# A minibinder against a Micromonospora flavin reductase

The target is a flavin reductase from Micromonospora, or possibly one domain of it.

Target sequence: MADAVIHAPTRPTWLCRACGSPWPCLTRKRQLKVLFQCDAVRMRRHLVRYLADASADLGESSTRQLTERLLGWCDRPLPRPP

Starting minibinder, 89 residues: MSAIERLEEILKRRPPEEVLERIARELRRLLRRRRLSRRERRLLRFAIAQVEGFIQLILEGFREEAEREFERFARKNPEAARAFEEALQ

Predicted structure:
């Protein structure tokens, strides 16, 4: 059965459950841009809720790097699909 | 009970893939029953993607955010929102 697989984070690794890429994967980023109509402020407000859990799971080697991973893409265009 | 609260109750009992497919089919029926124009197809695809987003927000525990995003969606797309509400019965 071809599942409509949810692109959610797998804990504690924070890889995408559907595709295995670091979460948020490109597919999830596209979904979020649609859901929030490209409003970077709303997307960041949503995503910041994951930051504490992700920091705890992945260790605190760099809060800056994790913040960039989760939030930094919100105001930039996404790559076109291949 | 709001549309998002009803969707949340349904998701407790049915897989999200089944719920999305059922809502998408109903949206297609309610917005157009015949051949769709290019614009209507774009609106339908947009509406289905929004519903998928609401489902994901609910499953992640963000029902209140889903409510706010549904209100935005409904303000801009009243016919699609009505169809969504009807699909939830």
């Amino acid at each position: 059965m071809a599942d409509a697989v949810i692109h959610a984070p797998t804990r504690p690794t924070w890889l995408c459950r559907a595709c295995g890429s670091p979460w948020p994967c490109l597919t999830r980023k596209r979904q979020l841009k649609v859901l929030f109509q490209c409003d970077a402020v709303r997307m960041r407000r949503h995503l910041v809720r994951y930051l504490a859990d992700a920091s705890a799971d992945l260790g605190e080697s760099s809060t800056r790097q994790l913040t960039e991973r989760l939030l930094g893409w919100c105001d930039r265009p996404l790559p076109r699909p291949p | 009970m709001s549309a998002i609260e009803r969707l949340e109750e349904i998701l407790k009992r049915r897989p999200p893939e089944e719920v999305l497919e059922r809502i998408a089919r109903e949206l297609r029926r309610l917005l157009r029953r015949r051949r769709l124009s290019r614009r209507e197809r774009r609106l339908l695809r947009f509406a289905i993607a929004q519903v998928e987003g609401f489902i994901q927000l609910i499953l992640e525990g963000f029902r209140e955010e889903a409510e706010r995003e549904f209100e935005r969606f409904a303000r801009k797309n009243p016919e699609a929102a009505r169809a969504f509400e009807e699909a939830l019965q």

The site centers on a hydrophobic helical patch of target Val34, Leu35 and Phe36. Around it lie the target's basic Arg28, Arg42 and Arg49, its polar Gln31, Gln37, His46 and Tyr50, and its N-terminal loop. The binder meets this surface mainly with helices 3 and 4 and the loop between them.

All structures and binding outcomes here come from computation rather than experiment. Each step makes one or more replacements in the current lead, the best binder design so far.

## Helix 3 and the adjoining loop

Step 1, Gln50Asp in helix 3, is computed to be unfavorable. The glutamine lies against target Leu35 and hydrogen-bonds to the backbone of target Val34 and Leu35, whereas the variant cannot be placed reliably. Aspartate is shorter and cannot donate a hydrogen bond, and its charge probably suits this greasy patch poorly.

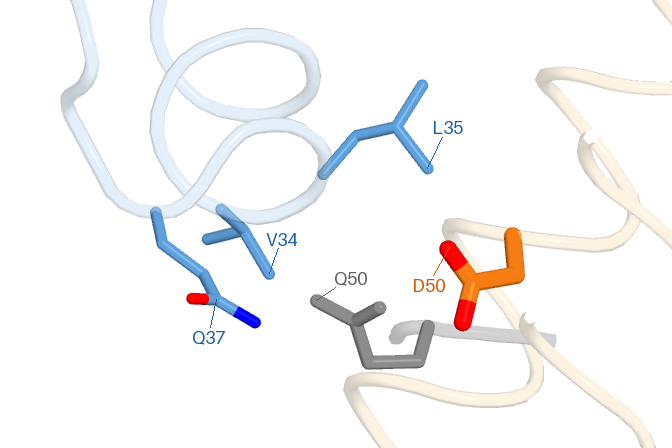
Gln50Asp beside target Val34, Leu35 and Gln37, with the old side chain gray, the new one orange and target residues blue. Only one of the repeated predictions is pictured each time, with dashes for its possible hydrogen bonds; a bond that most other predictions lack is treated as absent in the text.

Step 2 combines Leu57Lys, Glu60Lys and Phe62Trp, and is predicted to be very harmful. In the current lead, Leu57 touches target Leu35, Glu60 pairs with target Arg28, and the loop residue Phe62 covers target His46, Arg49 and Tyr50. No dependable binding geometry remains. Two lysines near a basic surface are plausible culprits, but the replacements cannot be separated.

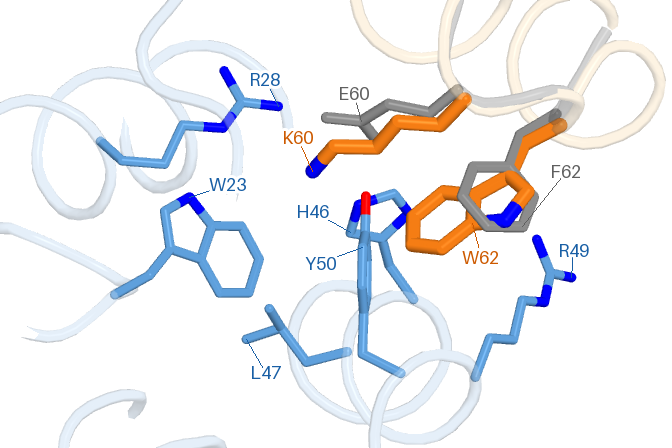
Glu60Lys and Phe62Trp, overlaid on the earlier design's pose, with target Trp23, Arg28, His46, Arg49 and Tyr50.

With Phe46Tyr in step 3, predicted affinity is essentially unchanged. Either ring on helix 3 rests against target Val34, so the hydroxyl seems to matter little. Binder Glu17 picks up a contact with target Val5, but the replacement is not kept.

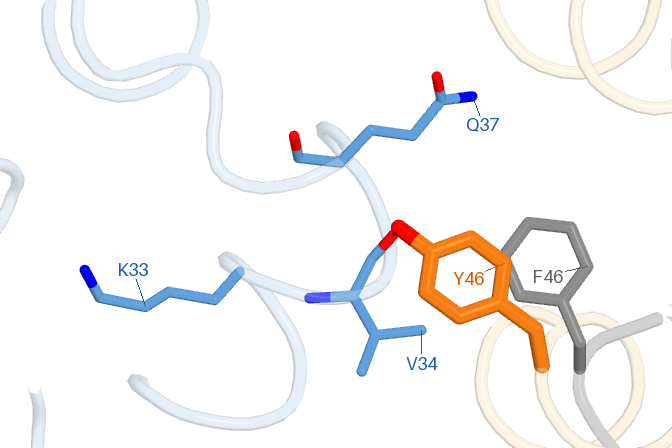
Phe46Tyr near target Lys33, Val34 and Gln37.

Leu57Gln, step 4, is predicted to diminish binding sharply. The leucine makes a hydrophobic contact with target Leu35, and with glutamine the binder's placement becomes uncertain. Since the two side chains are similar in size, polarity is the likely problem.

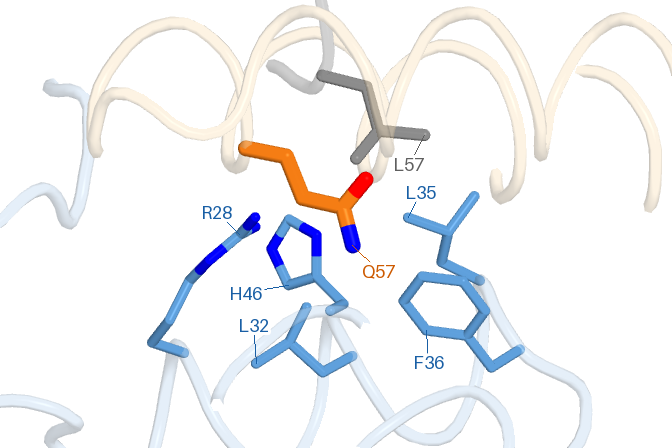
Leu57Gln, superimposed on the earlier design's pose, with target Arg28, Leu32, Leu35 and Phe36.

Step 5 makes Glu60Trp, and predicted affinity is lower. At the end of helix 3, the glutamate forms a salt bridge with target Arg28 and a hydrogen bond with target Tyr50. The variant has no trustworthy docked arrangement, perhaps because a bulky indole fits badly among these polar partners.

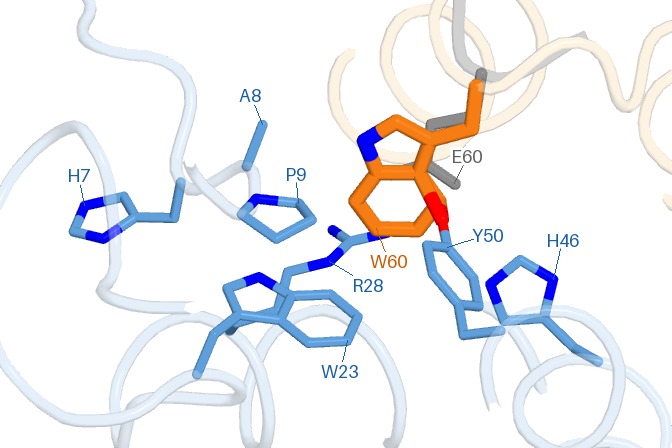
Glu60Trp amid target Trp23, Arg28, His46 and Tyr50.

In step 6, Gly53Trp is predicted to be harmful. The glycine only grazes target Leu35, and the tryptophan variant finds no convincing fit. Having no side chain here may be what lets helix 3 approach the target closely.

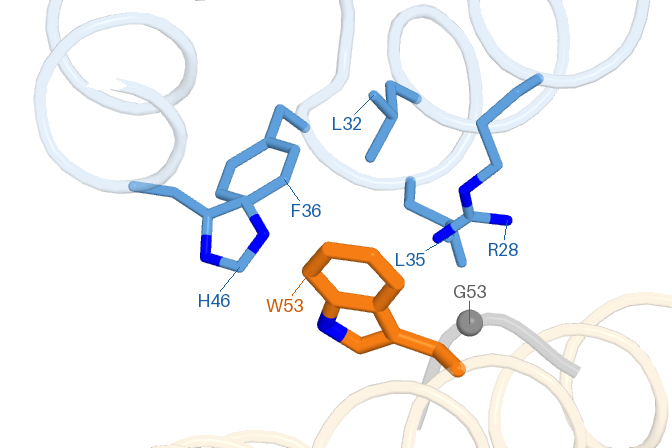
Gly53Trp facing target Arg28, Leu32, Leu35 and Phe36.

Step 7, Gln50Phe, is predicted to boost binding greatly. The ring gives up the glutamine's hydrogen bonds to the target backbone but stays against target Leu35, probably burying that leucine more effectively. Elsewhere, the Gly53 backbone gains a hydrogen bond to target Arg28, Glu60 loses its salt bridge to that arginine, and Gln56 reaches target Ala8. This design becomes the current lead.

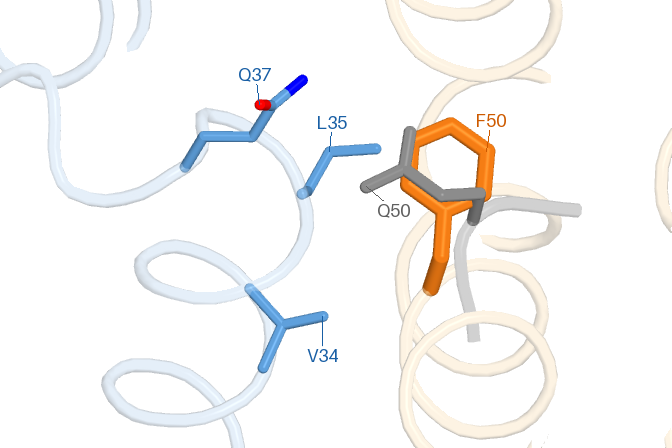
Gln50Phe beside target Val34, Leu35 and Gln37.

## The flanks of the hydrophobic patch

Glu69Leu in helix 4, step 8, is computed to be unfavorable. The glutamate touches target Phe36 and forms a salt bridge with target Arg42. Leucine contacts target Leu35 and Phe36, while binder Arg72 shifts from target Arg42 to Gln37. The added hydrophobic contact apparently does not repay the loss of the arginine partner.

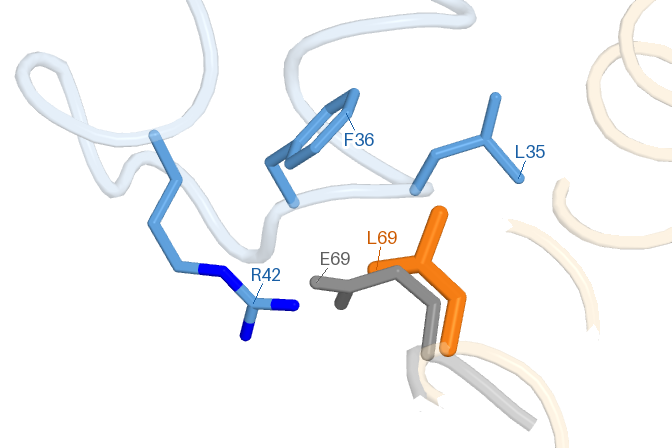
Glu69Leu with target Leu35, Phe36 and Arg42.

Step 9 introduces Glu52Gly, which is predicted to diminish binding. Both residues merely brush target Val5 and Gln31, so the contacts do not explain the result. Glycine may make helix 3 less stable.

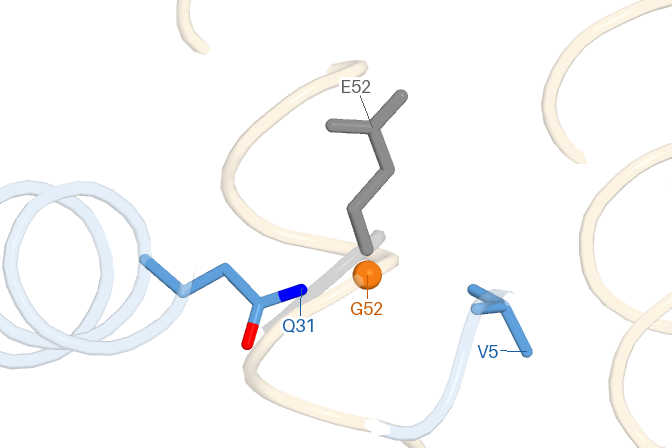
Glu52Gly near target Val5 and Gln31.

For Glu52His, Phe54Leu and Phe62Ser together in step 10, predicted affinity is much lower. His52 gains contact with target Val5 and Gln31, including a hydrogen bond to the valine's backbone, and Leu54 retains the contact with target Leu35. Ser62, however, nearly lets go of target His46 and Arg49 and loses Tyr50. The changes at binder Gly53, Gln56 and Glu60 from step 7 also reverse. Removing two aromatic rings may outweigh the histidine's gains, though no single cause is isolated.

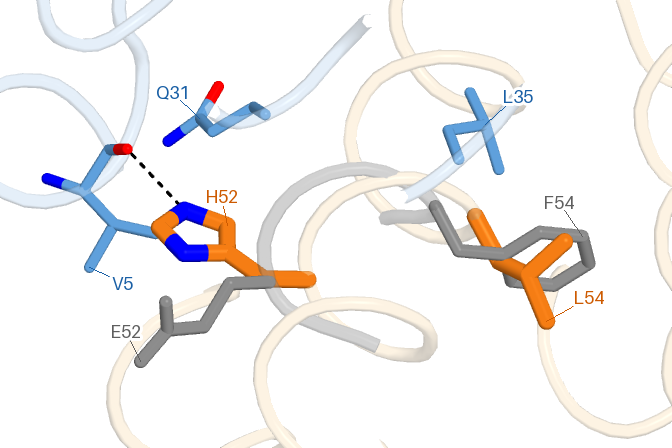
Glu52His and Phe54Leu with target Val5, Gln31 and Leu35.

Step 11 brings Leu43Glu, Ala49Ile and Gln89Arg, a set computed to be favorable. On helix 3, Ala49 reaches only target Val34, while the larger isoleucine spans target Gln31 and Val34. Binder Glu52 settles against that glutamine as Phe46 draws away from the valine. Positions 43 and 89 have no lasting target contact before or after, making Ile49 the likeliest contributor, although it is not introduced alone. All three pass into the current lead.

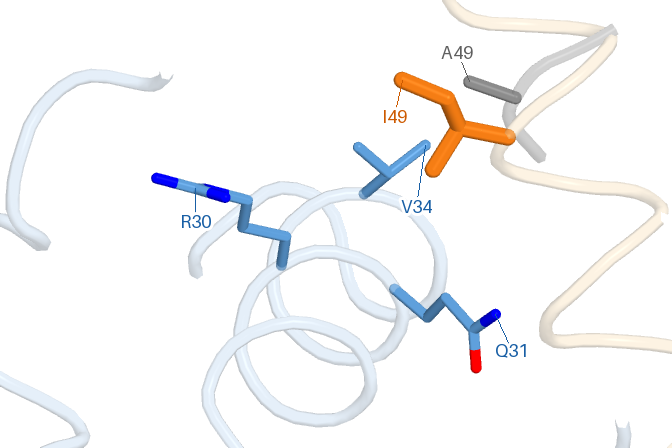
Ala49Ile beside target Arg30, Gln31 and Val34.

Step 12 applies Glu52Gly to this new background, where it is predicted to be very harmful. The glutamate now lies against target Gln31, which glycine hardly reaches. The Gly53 hydrogen bond to target Arg28 disappears too, as does the contact of Leu59 with target Ile6, suggesting a disturbance that spreads along the helix.

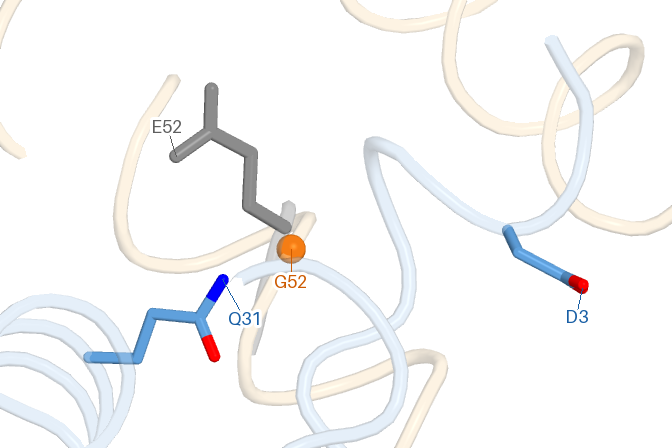
Glu52Gly with target Asp3 and Gln31.

## Helices 2 and 3 and the target's N-terminal loop

In step 13, Leu27Ile and Leu30Ala accompany Glu52Gly, and the combination is computed to be strongly unfavorable. Neither helix 2 position engages the target consistently, before or after. Position 52 exchanges target Gln31 for a glancing touch on target Ile6, Gly53 loses its hydrogen bond, and Gln56 loses its packing against target Ile6 and His7. New contacts, including a hydrogen bond from Gln56 to target Arg28, evidently do not compensate.

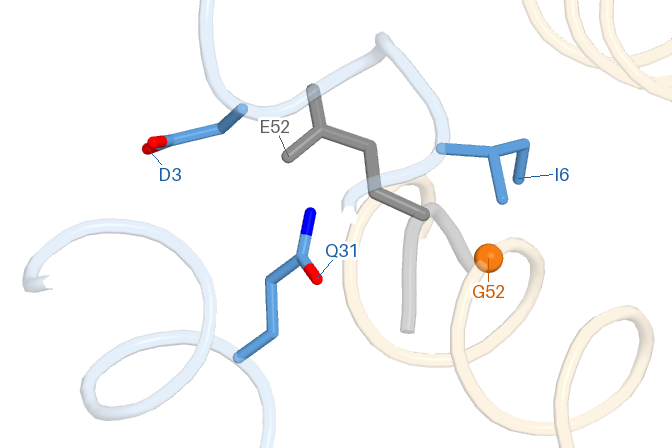
Glu52Gly near target Asp3, Ile6 and Gln31.

Glu17Asp, Glu21Arg and Phe73Leu make up step 14, and predicted affinity is lower. On helix 2, Glu17 skims the target's N-terminus, whereas Asp17 sits near target Asp3 and may be repelled by it. Position 21 stays off the interface, and position 73 remains marginal against target Gln37. The decline comes despite a restored salt bridge from Glu60 to target Arg28, and cannot be assigned to one replacement.

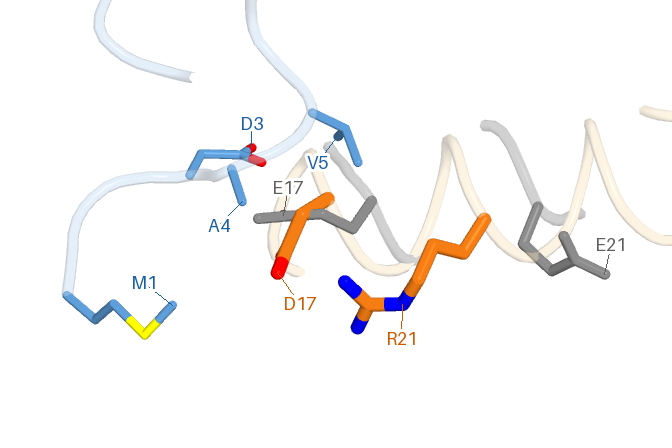
Glu17Asp and Glu21Arg with target Met1, Asp3, Ala4 and Val5.

Step 15 joins Phe46Asp, Val51Ala and Glu52Gly, and is predicted to be harmless but no improvement, so the current lead stands. Position 46 stays at the fringe of target Val34, and position 51 stays out of contact. Gly52 again loosens from target Gln31 and the Gly53 hydrogen bond again goes, while Pro16 gains target Val5. The companion replacements seem to offset the glycine's cost, but the contacts do not show how.

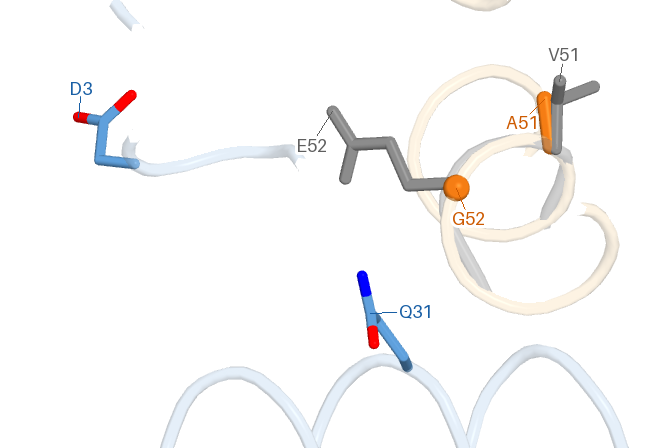
Glu52Gly and Val51Ala with target Asp3 and Gln31.

## Helix 4 and the central target helix

Phe73Leu alone, step 16, is predicted to diminish binding greatly. This helix 4 phenylalanine has only a faint contact with target Gln37, which leucine loses. That seems too little to explain the drop, but binder Glu69 also stops packing against target Arg42, so the ring may help hold helix 4 in position.

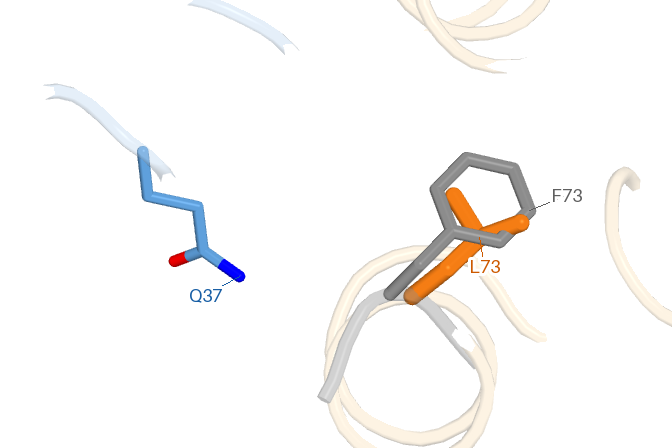
Phe73Leu near target Gln37.

Step 17 combines Leu57Arg, Glu65Leu and Glu69Asp, and predicted affinity is far lower. In the current lead, Leu57 meets target Leu35, Glu65 hydrogen-bonds to target His46 and pairs with target Arg49, and Glu69 pairs with target Arg42. The variant's position on the target is unresolved. Charging a hydrophobic contact, removing one acid and shortening another could each contribute.

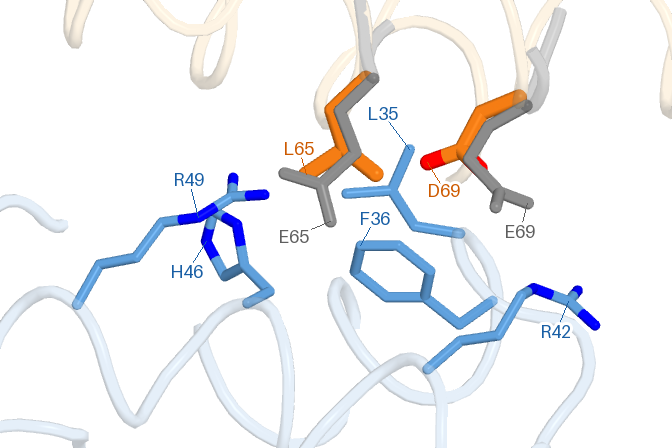
Glu65Leu and Glu69Asp, overlaid on the earlier design's pose, with target Phe36, Arg42, His46 and Arg49.

In step 18, Ile49Leu is computed to be unfavorable. Leucine keeps target Val34 but loses target Gln31, and binder Glu52 loosens from that glutamine too, although Phe46 returns to the valine. Because these side chains are isomers, shape is the likely difference, with isoleucine's branch near the backbone better placed to span both partners.

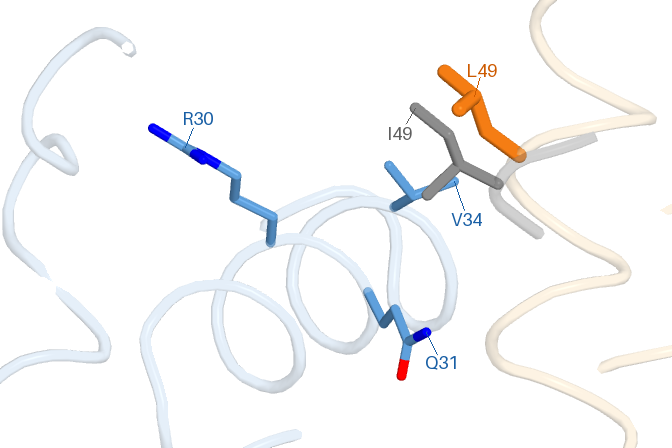
Ile49Leu beside target Arg30, Gln31 and Val34.

Step 19, Glu69Asp, is predicted to be very harmful. Aspartate preserves the salt bridge to target Arg42 but no longer lies along that arginine or target Phe36. Packing also lapses between Glu65 and target His46, Gln56 and target His7, and Glu52 and target Gln31. New contacts from binder Glu17 and Phe50 do not make up for this, suggesting that glutamate's extra methylene matters alongside its charge.

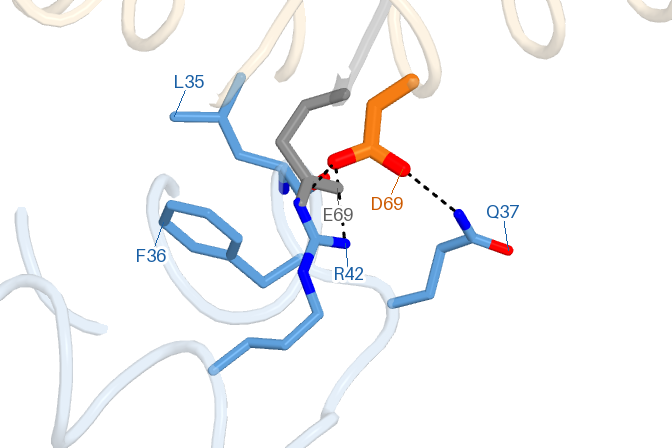
Glu69Asp with target Leu35, Phe36, Gln37 and Arg42.

## The whole interface

The best design is the one from step 11, carrying Leu43Glu, Ala49Ile, Gln50Phe and Gln89Arg. Its predicted affinity is much higher than that of the starting design, and its interface is modelled with confidence.

Final sequence: MSAIERLEEILKRRPPEEVLERIARELRRLLRRRRLSRRERRELRFAIIFVEGFIQLILEGFREEAEREFERFARKNPEAARAFEEALR

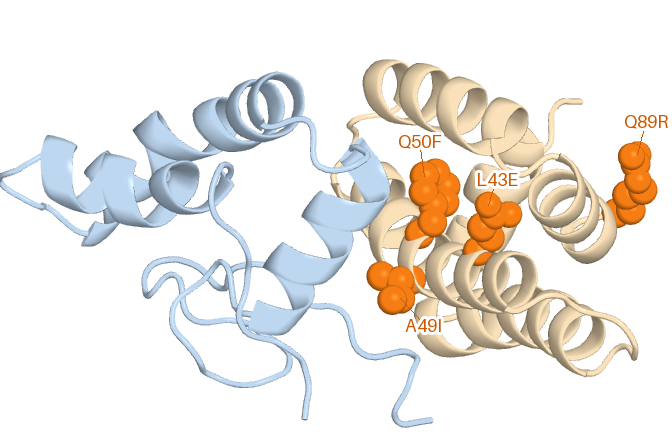
The final complex, with the target pale blue, the binder pale orange and side chains that differ from the start as orange spheres.

The predictions favor a hydrophobic face on helix 3, with Phe50, Phe54 and Leu57 gathered around target Leu35 and Ile49 spanning target Gln31 and Val34. Phenylalanine at 50 is the clearest single gain. Beside this core, Gly53 offers its backbone to target Arg28, while Gln56 and Leu59 meet the target's N-terminal loop. The Phe62 ring covers target His46 and Arg49, although neither it nor Phe54 is tested alone.

Around the rim, the predictions favor glutamates: Glu60 for target Tyr50, Glu65 for target His46 and Arg49, and especially Glu69, which has both the charge and the length for target Arg42 and Phe36. They also favor keeping Phe73 and, in most backgrounds, Glu52, despite their modest contacts, while position 46 appears tolerant.

They disfavor aspartate at 50, polar side chains at 57, and tryptophan's bulk at 53 or 60. Even conservative replacements at 49, 69 and 73 lower predicted affinity, so this surface appears to select side chains by length and shape as well as by chemical class.